The target is endoribonuclease YbeY from Acuticoccus.

Target sequence: MLDEDVTAGPASFQASVRTDDTRWSSMDPVAITDMVLTAIAASGSAPSYNASCDVLFSDDAALQDLNTRFREKNAPTNVLAFPSGEAVTIGEPCFLGGIAISFDRCDAESKERGISMTDHTTHLTVHGVLHLLGFDHMTDEEREEMERVEVSLLAGLGIADPYEGS

Starting nanobody, numbered sequentially along the chain: QVQLVESGGGLVQPGGSLRLSCVASGFSISYFVMNWFRQAPGKEREFVAGVNGILGFIYYADSVKGRFTVSRDDAKNTVYLQMNSLKPEDTGVYYCKRNAYLGIPDLWGQGTQVTVSS

Backbone model:
Amino acid sequence: MLDEDVTAGPASFQASVRTDDTRWSSMDPVAITDMVLTAIAASGSAPSYNASCDVLFSDDAALQDLNTRFREKNAPTNVLAFPSGEAVTIGEPCFLGGIAISFDRCDAESKERGISMTDHTTHLTVHGVLHLLGFDHMTDEEREEMERVEVSLLAGLGIADPYEGS
Amino acid sequence: QVQLVESGGGLVQPGGSLRLSCVASGFSISYFVMNWFRQAPGKEREFVAGVNGILGFIYYADSVKGRFTVSRDDAKNTVYLQMNSLKPEDTGVYYCKRNAYLGIPDLWGQGTQVTVSS
């Protein structure tokens, strides 16, 4: 009963959502995730197969631990993505992996930029999910493509271009 | 040697309980998604339950939710499946699977037979 995962997103693209930090209670992480996955599923970036992922809304302590374990960095960060590399299995959703998002980083960054906490969290959720779908920003071409897709998805959600002025 | 070894299967009456174990060797389960699948005679293999060792998520197929519990013991490098209120339709070979992660491929165990019959 306590700490049960909640499902978000359309039937073709679902996430298990968990919240590890009670400060997220002032927001609706499940609704944010549902909105993001629905937008992606309706876009040109939708997976062509049934997909699933995990979305953890947590804090700097958890992301610092994950960053240390998987990136060899002893520091928190705003979002981490862990693609699964799982092959598509006919008749079952393909698990894409999971993302983790830090309340502390979202809060600090939204305040620094003068944007709402919800809009910033939604952007980071989009960003993380796009990584699970195979987007990256290793080259300028990859970065520009990923940012273009992010801006398009966010515009459809009523969120201003997060890269304006960069 | 990298492997998964399931145990704990057997013959049980309807309403009974079993606990399956999946012992991993050659890698740490805390770095992977670990799943249980089952295959009934004449049917395709189906997902039962799983645990994401990276982010701590737990999953159940609708058919087993409320009756089965997946858990893990990182110190023993073991994943468990506690099966309660067993039904004849739970009969099958139960497989432990380590999902692929960052270029490391899927790994399957040999399976353990569960038979629910009066």
């Amino acid at each position: 009963m306590l700490d049960e995962d909640v499902t978000a997103g359309p039937a073709s693209f679902q996430a298990s959502v968990r919240t590890d930090d009670t400060r997220w209670s002032s927001m609706d992480p499940v609704a944010i995730t549902d909105m993001v996955l629905t937008a992606i599923a309706a876009s040109g970036s939708a997976p062509s197969y049934n997909a699933s992922c995990d979305v953890l809304f947590s804090d700097d302590a958890a992301l610092q631990d994950l960053n240390t374990r998987f990136r060899e960095k002893n520091a928190p960060t705003n979002v981490l993505a862990f693609p699964s590399g799982e092959a598509v299995t006919i008749g079952e959703p393909c698990f894409l992996g999971g993302i983790a998002i830090s309340f502390d980083r979202c809060d600090a960054e939204s305040k620094e930029r003068g944007i709402s906490m919800t809009d910033h969290t939604t952007h980071l959720t989009v960003h993380g999910v796009l990584h699970l779908l195979g987007f990256d920003h290793m080259t300028d071409e990859e970065r520009e493509e990923m940012e273009r897709v992010e801006v398009s998805l966010l515009a459809g959600l009523g969120i201003a271009d997060p890269y304006e002025g960069s | 040697q990298v492997q998964l070894v399931e145990s704990g299967g057997g013959l049980v009456q309807p309403g009974g309980s079993l606990r399956l174990s999946c012992v991993a060797s050659g890698f740490s389960i805390s770095y992977f998604v670990m799943n249980w699948f089952r295959q009934a005679p004449g049917k395709e293999r189906e997902f039962v339950a799983g645990v994401n060792g990276i982010l701590g998520f737990i999953y159940y197929a609708d058919s087993v939710k409320g009756r089965f519990t997946v858990s893990r013991d990182d110190a023993k490098n073991t994943v468990y499946l506690q099966m309660n209120s067993l039904k004849p339709e739970d009969t099958g070979v139960y497989y432990c699977k380590r999902n692929a992660y960052l270029g490391i491929p899927d790994l399957w165990g040999q399976g353990t037979q569960v038979t629910v019959s009066s």

All structures here, and all verdicts on whether binding rises, falls or holds, are computed rather than measured.

Step 1. Could Tyr31Arg+Phe57Gln in the nanobody weaken its interaction with the target?

Result: Yes, it is predicted to weaken it. In the starting design, Tyr31 in CDR1 rests against target Phe70, while Phe57 in CDR2 covers target Asp5 and the strand residues Ser16 to Arg18 and Asp54 to Leu56. The variant cannot be placed reliably on the target. Losing that broad ring contact is a plausible cause, though neither replacement is tested alone. The starting design remains the incumbent, the best so far.

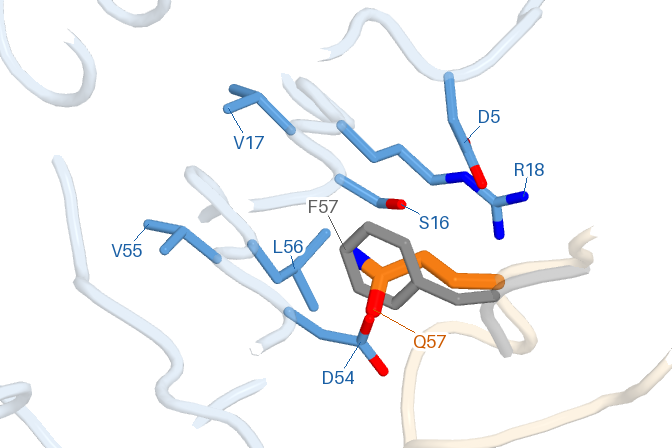
Phe57Gln overlaid on the incumbent's pose near target Arg18 and Leu56, with the old side chain gray, the new one orange and target residues blue. Only one of the repeated predictions is pictured each time, with dashes for its possible hydrogen bonds; the discussion ignores those that don't recur across predictions.

Step 2. Could Phe57Val+Leu102Ile boost the binder's affinity?

Result: No, predicted binding falls. Leu102 in CDR3 only grazes target Pro83 and Ser84, so suspicion falls on position 57, where valine is hydrophobic but probably too small to cover the strands. No dependable complex emerges to confirm this.

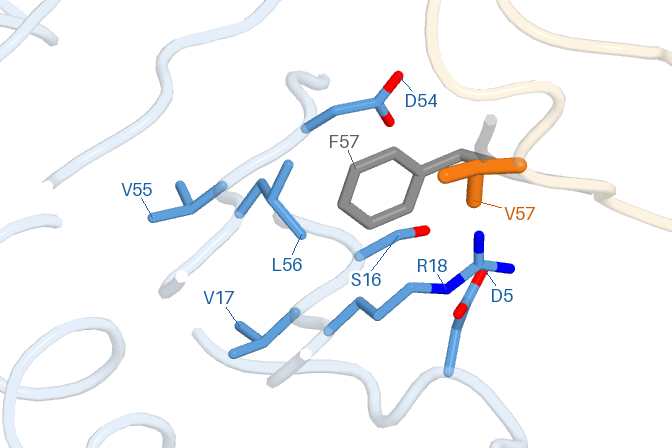
Phe57Val overlaid near target Ser16, Arg18 and Leu56.

Step 3. What happens to binding in the Phe57Tyr+Asn99Val variant?

Result: It is expected to go down. Tyrosine keeps the ring but adds a hydroxyl that needs room and a partner, while valine cannot make Asn99's hydrogen bond to target Glu86. Either could matter, and the new contacts are uncertain.

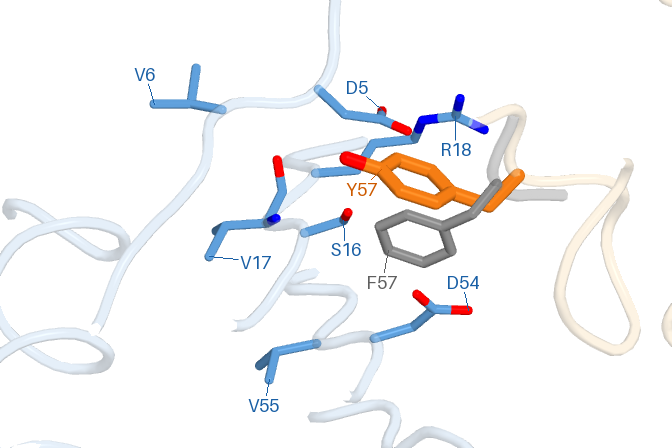
Phe57Tyr overlaid near target Asp5, Val6 and Arg18.

Step 4. How does binding shift, if at all, with Leu55Trp+Phe57Pro?

Result: It shifts downward in the prediction. Binder Leu55 nestles among target Leu66, Phe82, Gly98 and Ile99. Tryptophan may be too bulky there, and proline removes the aromatic ring at 57 while constraining the loop. The variant has no clear docked position.

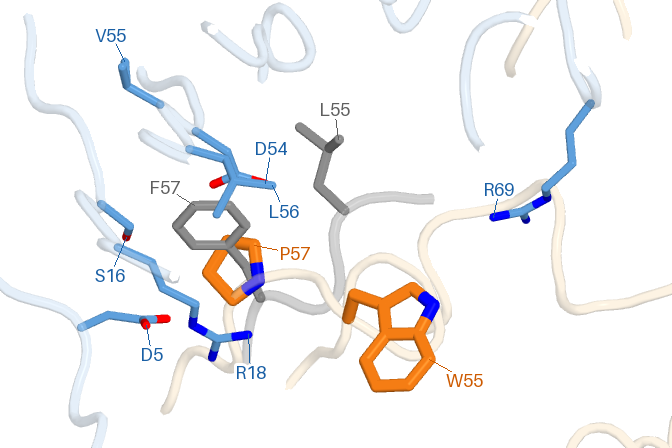
Leu55Trp+Phe57Pro overlaid near target Arg18, Leu56 and Arg69.

Step 5. Is it true that Tyr31Phe+Ala100Gly would leave binding unaffected?

Result: Yes, modelled binding is essentially unaffected. Phe31 leans on target Phe70 as tyrosine does, suggesting the hydroxyl is dispensable. Ala100 only brushes the target's Ser84 to Glu86 loop, whereas Gly100 makes a backbone hydrogen bond with target Gly85. There is no net gain, so the incumbent stays.

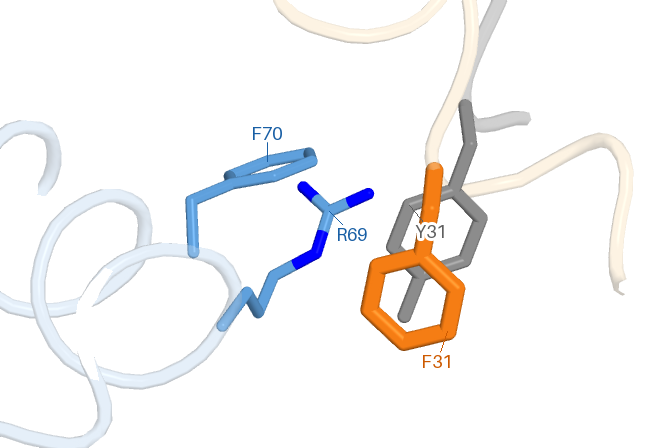
Tyr31Phe beside target Arg69 and Phe70.

Step 6. Could Ile54Lys+Asn99Ala weaken the interaction?

Result: Yes, weaker binding is predicted. Binder Ile54 lies against target Phe70 and Phe82, an aromatic surface that should suit a charged lysine poorly. Alanine also gives up the side-chain hydrogen bond to target Glu86. The two effects cannot be separated, and no trustworthy complex is found.

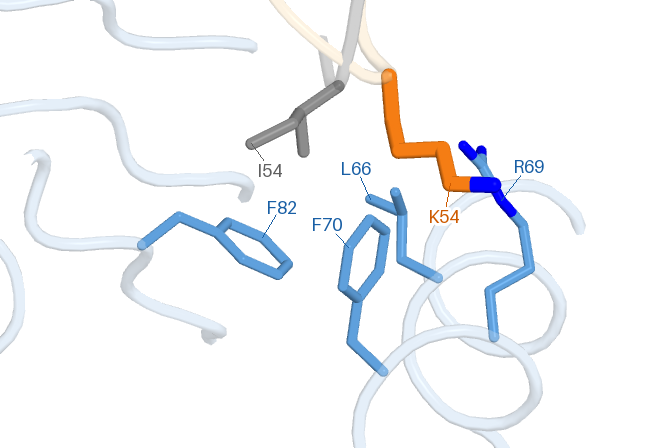
Ile54Lys overlaid near target Phe70 and Phe82.

Step 7. Could Ile54Tyr+Tyr59Leu boost affinity for the target?

Result: No, it is expected to reduce binding. Binder Tyr59 both touches and hydrogen bonds to target Asp54, and leucine has no hydroxyl to offer. Tyrosine at 54 may also crowd the target's two phenylalanines, although the variant's placement is unresolved.

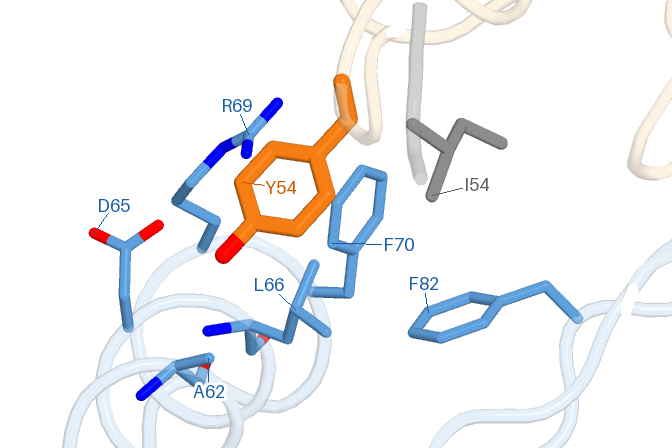
Ile54Tyr overlaid near target Leu66, Phe70 and Phe82.

Step 8. What happens to binding with Tyr31Arg+Val33Thr?

Result: Predicted binding goes up sharply, and this variant becomes the incumbent. Arg31 keeps the contact with target Phe70 and adds a hydrogen bond to its backbone, as a long side chain with a polar tip can. Thr33 makes less contact with target Phe95 than valine does, and binder Asn52 loses its hydrogen bond to target Asp54. Neither replacement earns sole credit, but Arg31's presence here points to Phe57Gln as the likelier culprit in step 1.

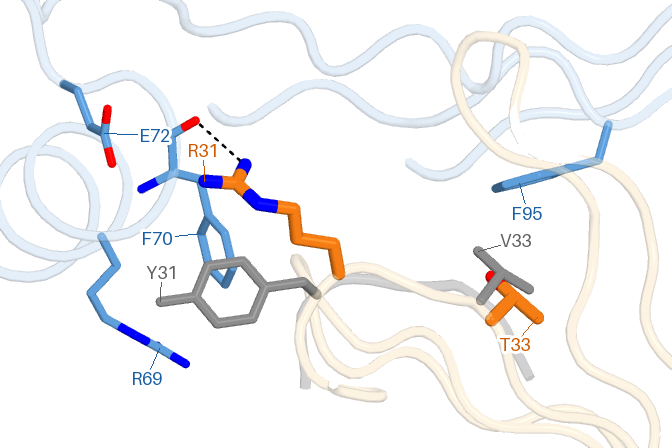
Tyr31Arg+Val33Thr with target Arg69, Phe70 and Phe95.

Step 9. Which way, if any, does Ile54Gln+Tyr59Trp shift binding?

Result: Computed binding shifts far downward. Glutamine brings a polar amide to target Phe70 and Phe82, while tryptophan is larger than Tyr59 and lacks its hydroxyl for target Asp54. Both are plausible liabilities, but there is no reliable structure to check.

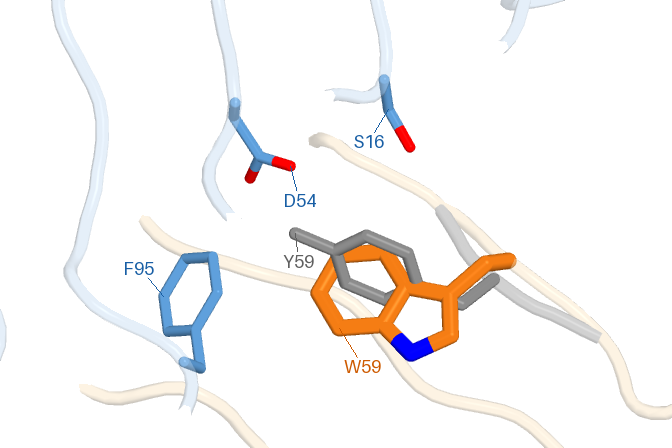
Tyr59Trp overlaid near target Ser16, Asp54 and Phe95.

Step 10. Would Ile58Tyr+Tyr101Leu leave binding unaffected?

Result: Yes, it is predicted to stay about level. Either residue at 58 only skims target Asp5 and Arg18, and position 101 trades target Ser84 for Gly85 and Glu86. Binder Ser30, Thr33 and Asn52 gain contacts, while Gly56 and Leu102 lose backbone hydrogen bonds. These changes may cancel, and the replacements are not kept.

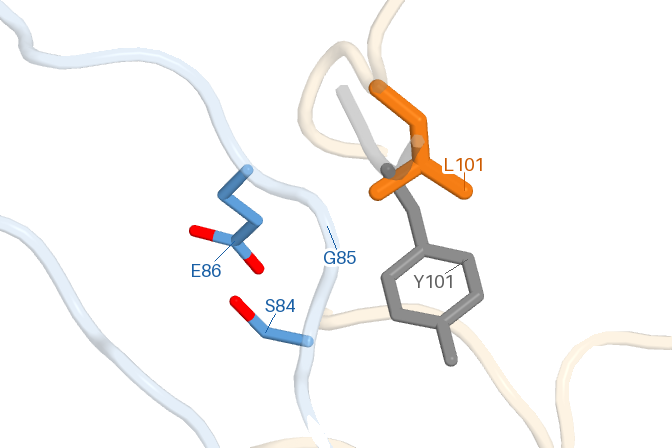
Tyr101Leu beside target Ser84, Gly85 and Glu86, with the old binder laid onto the new pose.

Step 11. Could Arg31His+Leu55Arg weaken the interaction?

Result: Yes, a large loss is predicted. Arginine at 55 puts a charge where leucine meets target Leu56, Leu66, Phe82 and Ile99, which is probably costly. The shorter histidine may also miss the backbone of target Phe70. How this variant would sit remains unclear.

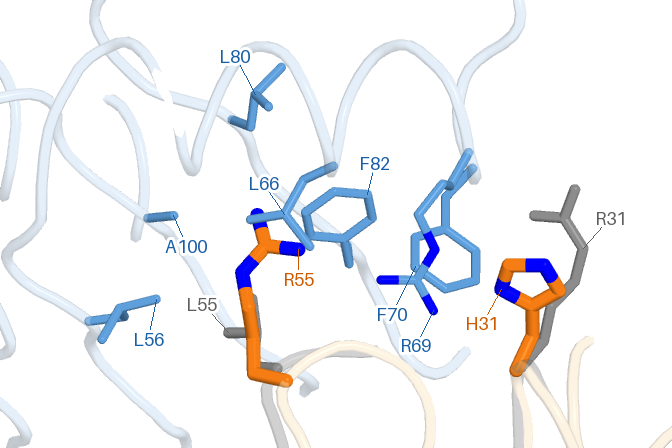
Arg31His+Leu55Arg overlaid near target Leu66, Phe70 and Phe82.

Step 12. Could Gly56Pro+Phe57Ala boost binding?

Result: No, modelled binding drops steeply. Binder Gly56 hydrogen bonds through its backbone to target Arg18, an arrangement that rigid proline could distort, and alanine leaves little to cover the target's strands. No convincing bound arrangement appears.

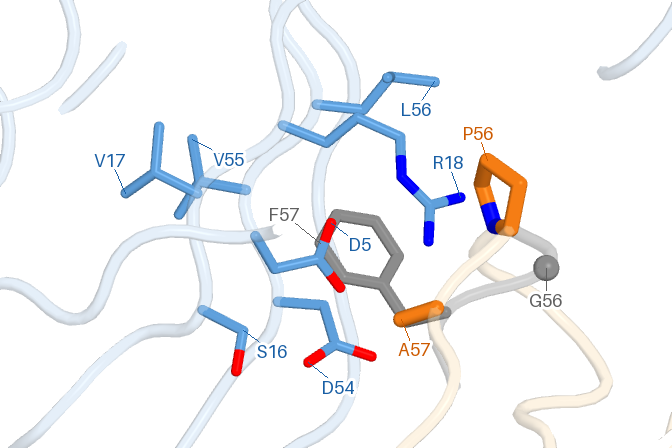
Gly56Pro+Phe57Ala overlaid near target Asp5, Arg18 and Leu56.

Step 13. What happens to binding in the Phe57Asp variant?

Result: It is predicted to fall greatly, and this lone replacement isolates position 57. Aspartate removes the ring and would bring a negative charge near target Asp5 and Asp54. The new contacts cannot be established, but lost packing would also fit the earlier glutamine, valine, proline and alanine variants.

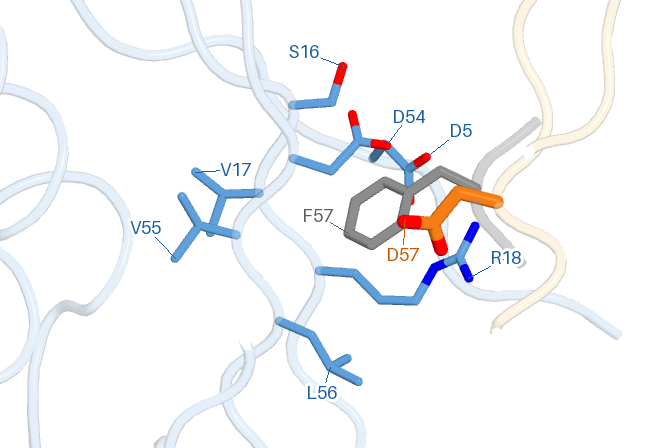
Phe57Asp overlaid near target Asp5, Arg18 and Asp54.

Step 14. How does binding shift, if at all, with Leu102Gln?

Result: It shifts upward in the prediction, giving a new incumbent. Gln102 retains leucine's backbone hydrogen bond with target Ser84, and its amide adds one to the backbone of target Pro83. A polar side chain seems to suit this loop's available backbone groups.

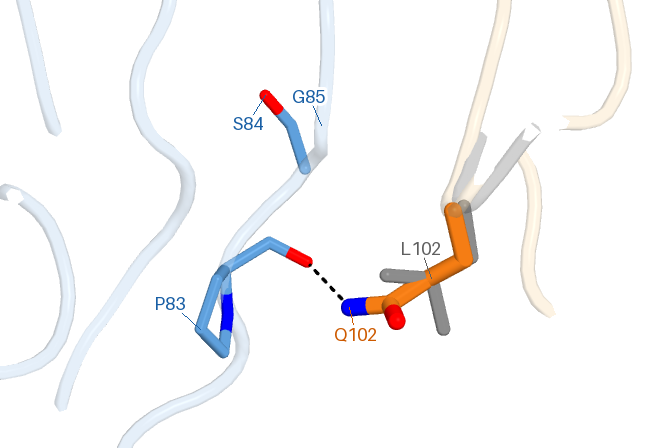
Leu102Gln beside target Pro83, Ser84 and Gly85.

Step 15. Is it true that Ala100Pro+Tyr101Gly would leave binding unaffected?

Result: No, binding is expected to rise, and both replacements join the incumbent. Pro100, like alanine, hardly meets the target, and Gly101 gives up tyrosine's contact with target Ser84. Gln102 even loses its hydrogen bonds to that loop. Elsewhere, however, binder Ser30 settles against target Phe70, binder Asn52 meets target Phe95, and binder Thr33 hydrogen bonds to target Glu86. A reshaped CDR3 may let the other loops seat better, but the same gains bring no benefit in step 10, so contacts do not fully explain this.

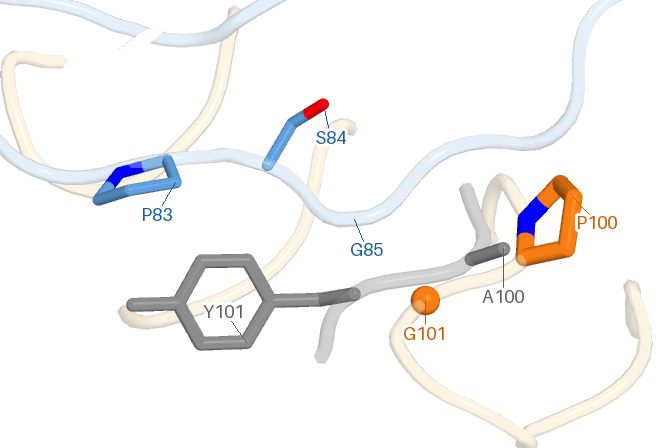
Ala100Pro+Tyr101Gly beside target Pro83, Ser84 and Gly85.

Step 16. Could Arg31Tyr+Asn99Gly weaken the interaction?

Result: Yes, predicted binding is much weaker, and the incumbent stands. Arginine and tyrosine at 31 both rest on target Phe70. Gly99, however, loses asparagine's packing and hydrogen bond with target Glu86, and Thr33's bond to that glutamate goes too. Releasing Glu86 is the likelier cause, though position 31 may contribute.

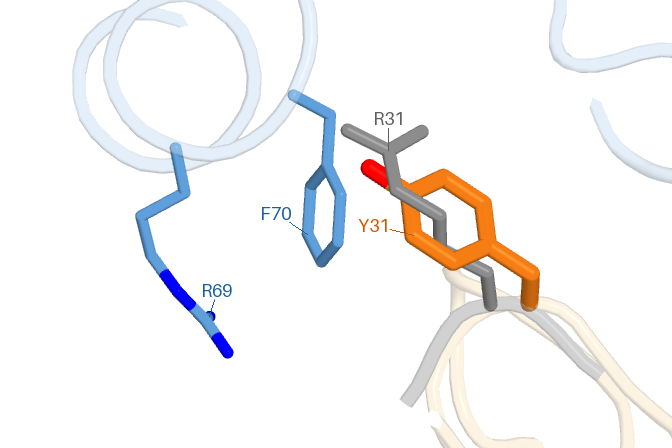
Arg31Tyr beside target Arg69 and Phe70.

The best design overall carries Tyr31Arg+Val33Thr+Ala100Pro+Tyr101Gly+Leu102Gln. It is predicted to bind far better than the starting nanobody, with a confidently modelled interface.

Final sequence: QVQLVESGGGLVQPGGSLRLSCVASGFSISRFTMNWFRQAPGKEREFVAGVNGILGFIYYADSVKGRFTVSRDDAKNTVYLQMNSLKPEDTGVYYCKRNPGQGIPDLWGQGTQVTVSS

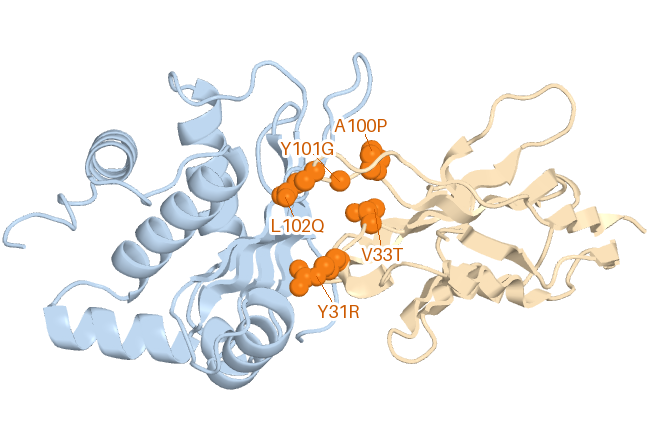
The final complex, with the target pale blue, the binder pale orange and side chains that differ from the start as orange spheres.

Against this target, the predictions favor a hydrophobic core in CDR2: Ile54 against target Phe70 and Phe82, Leu55 among target Leu66, Phe82 and Ile99, and Phe57 across the strands bearing target Arg18 and Leu56. Around it they favor hydrogen-bond donors, with Tyr59 serving target Ser16 and Asp54, and Thr33 and Asn99 holding target Glu86. Binder Ser30 and Arg31 lie against target Phe70, and framework Asp74 forms a salt bridge with target Arg69.

Binder positions 58 and 100 to 102 appear more tolerant, with proline, glycine and glutamine the best combination tried at 100 to 102. The predictions argue against replacing Phe57, putting charged, polar or bulkier side chains at binder positions 54 and 55, and removing the donors at 59 and 99. Of these warnings, only the one for Phe57 is backed by a replacement tested alone.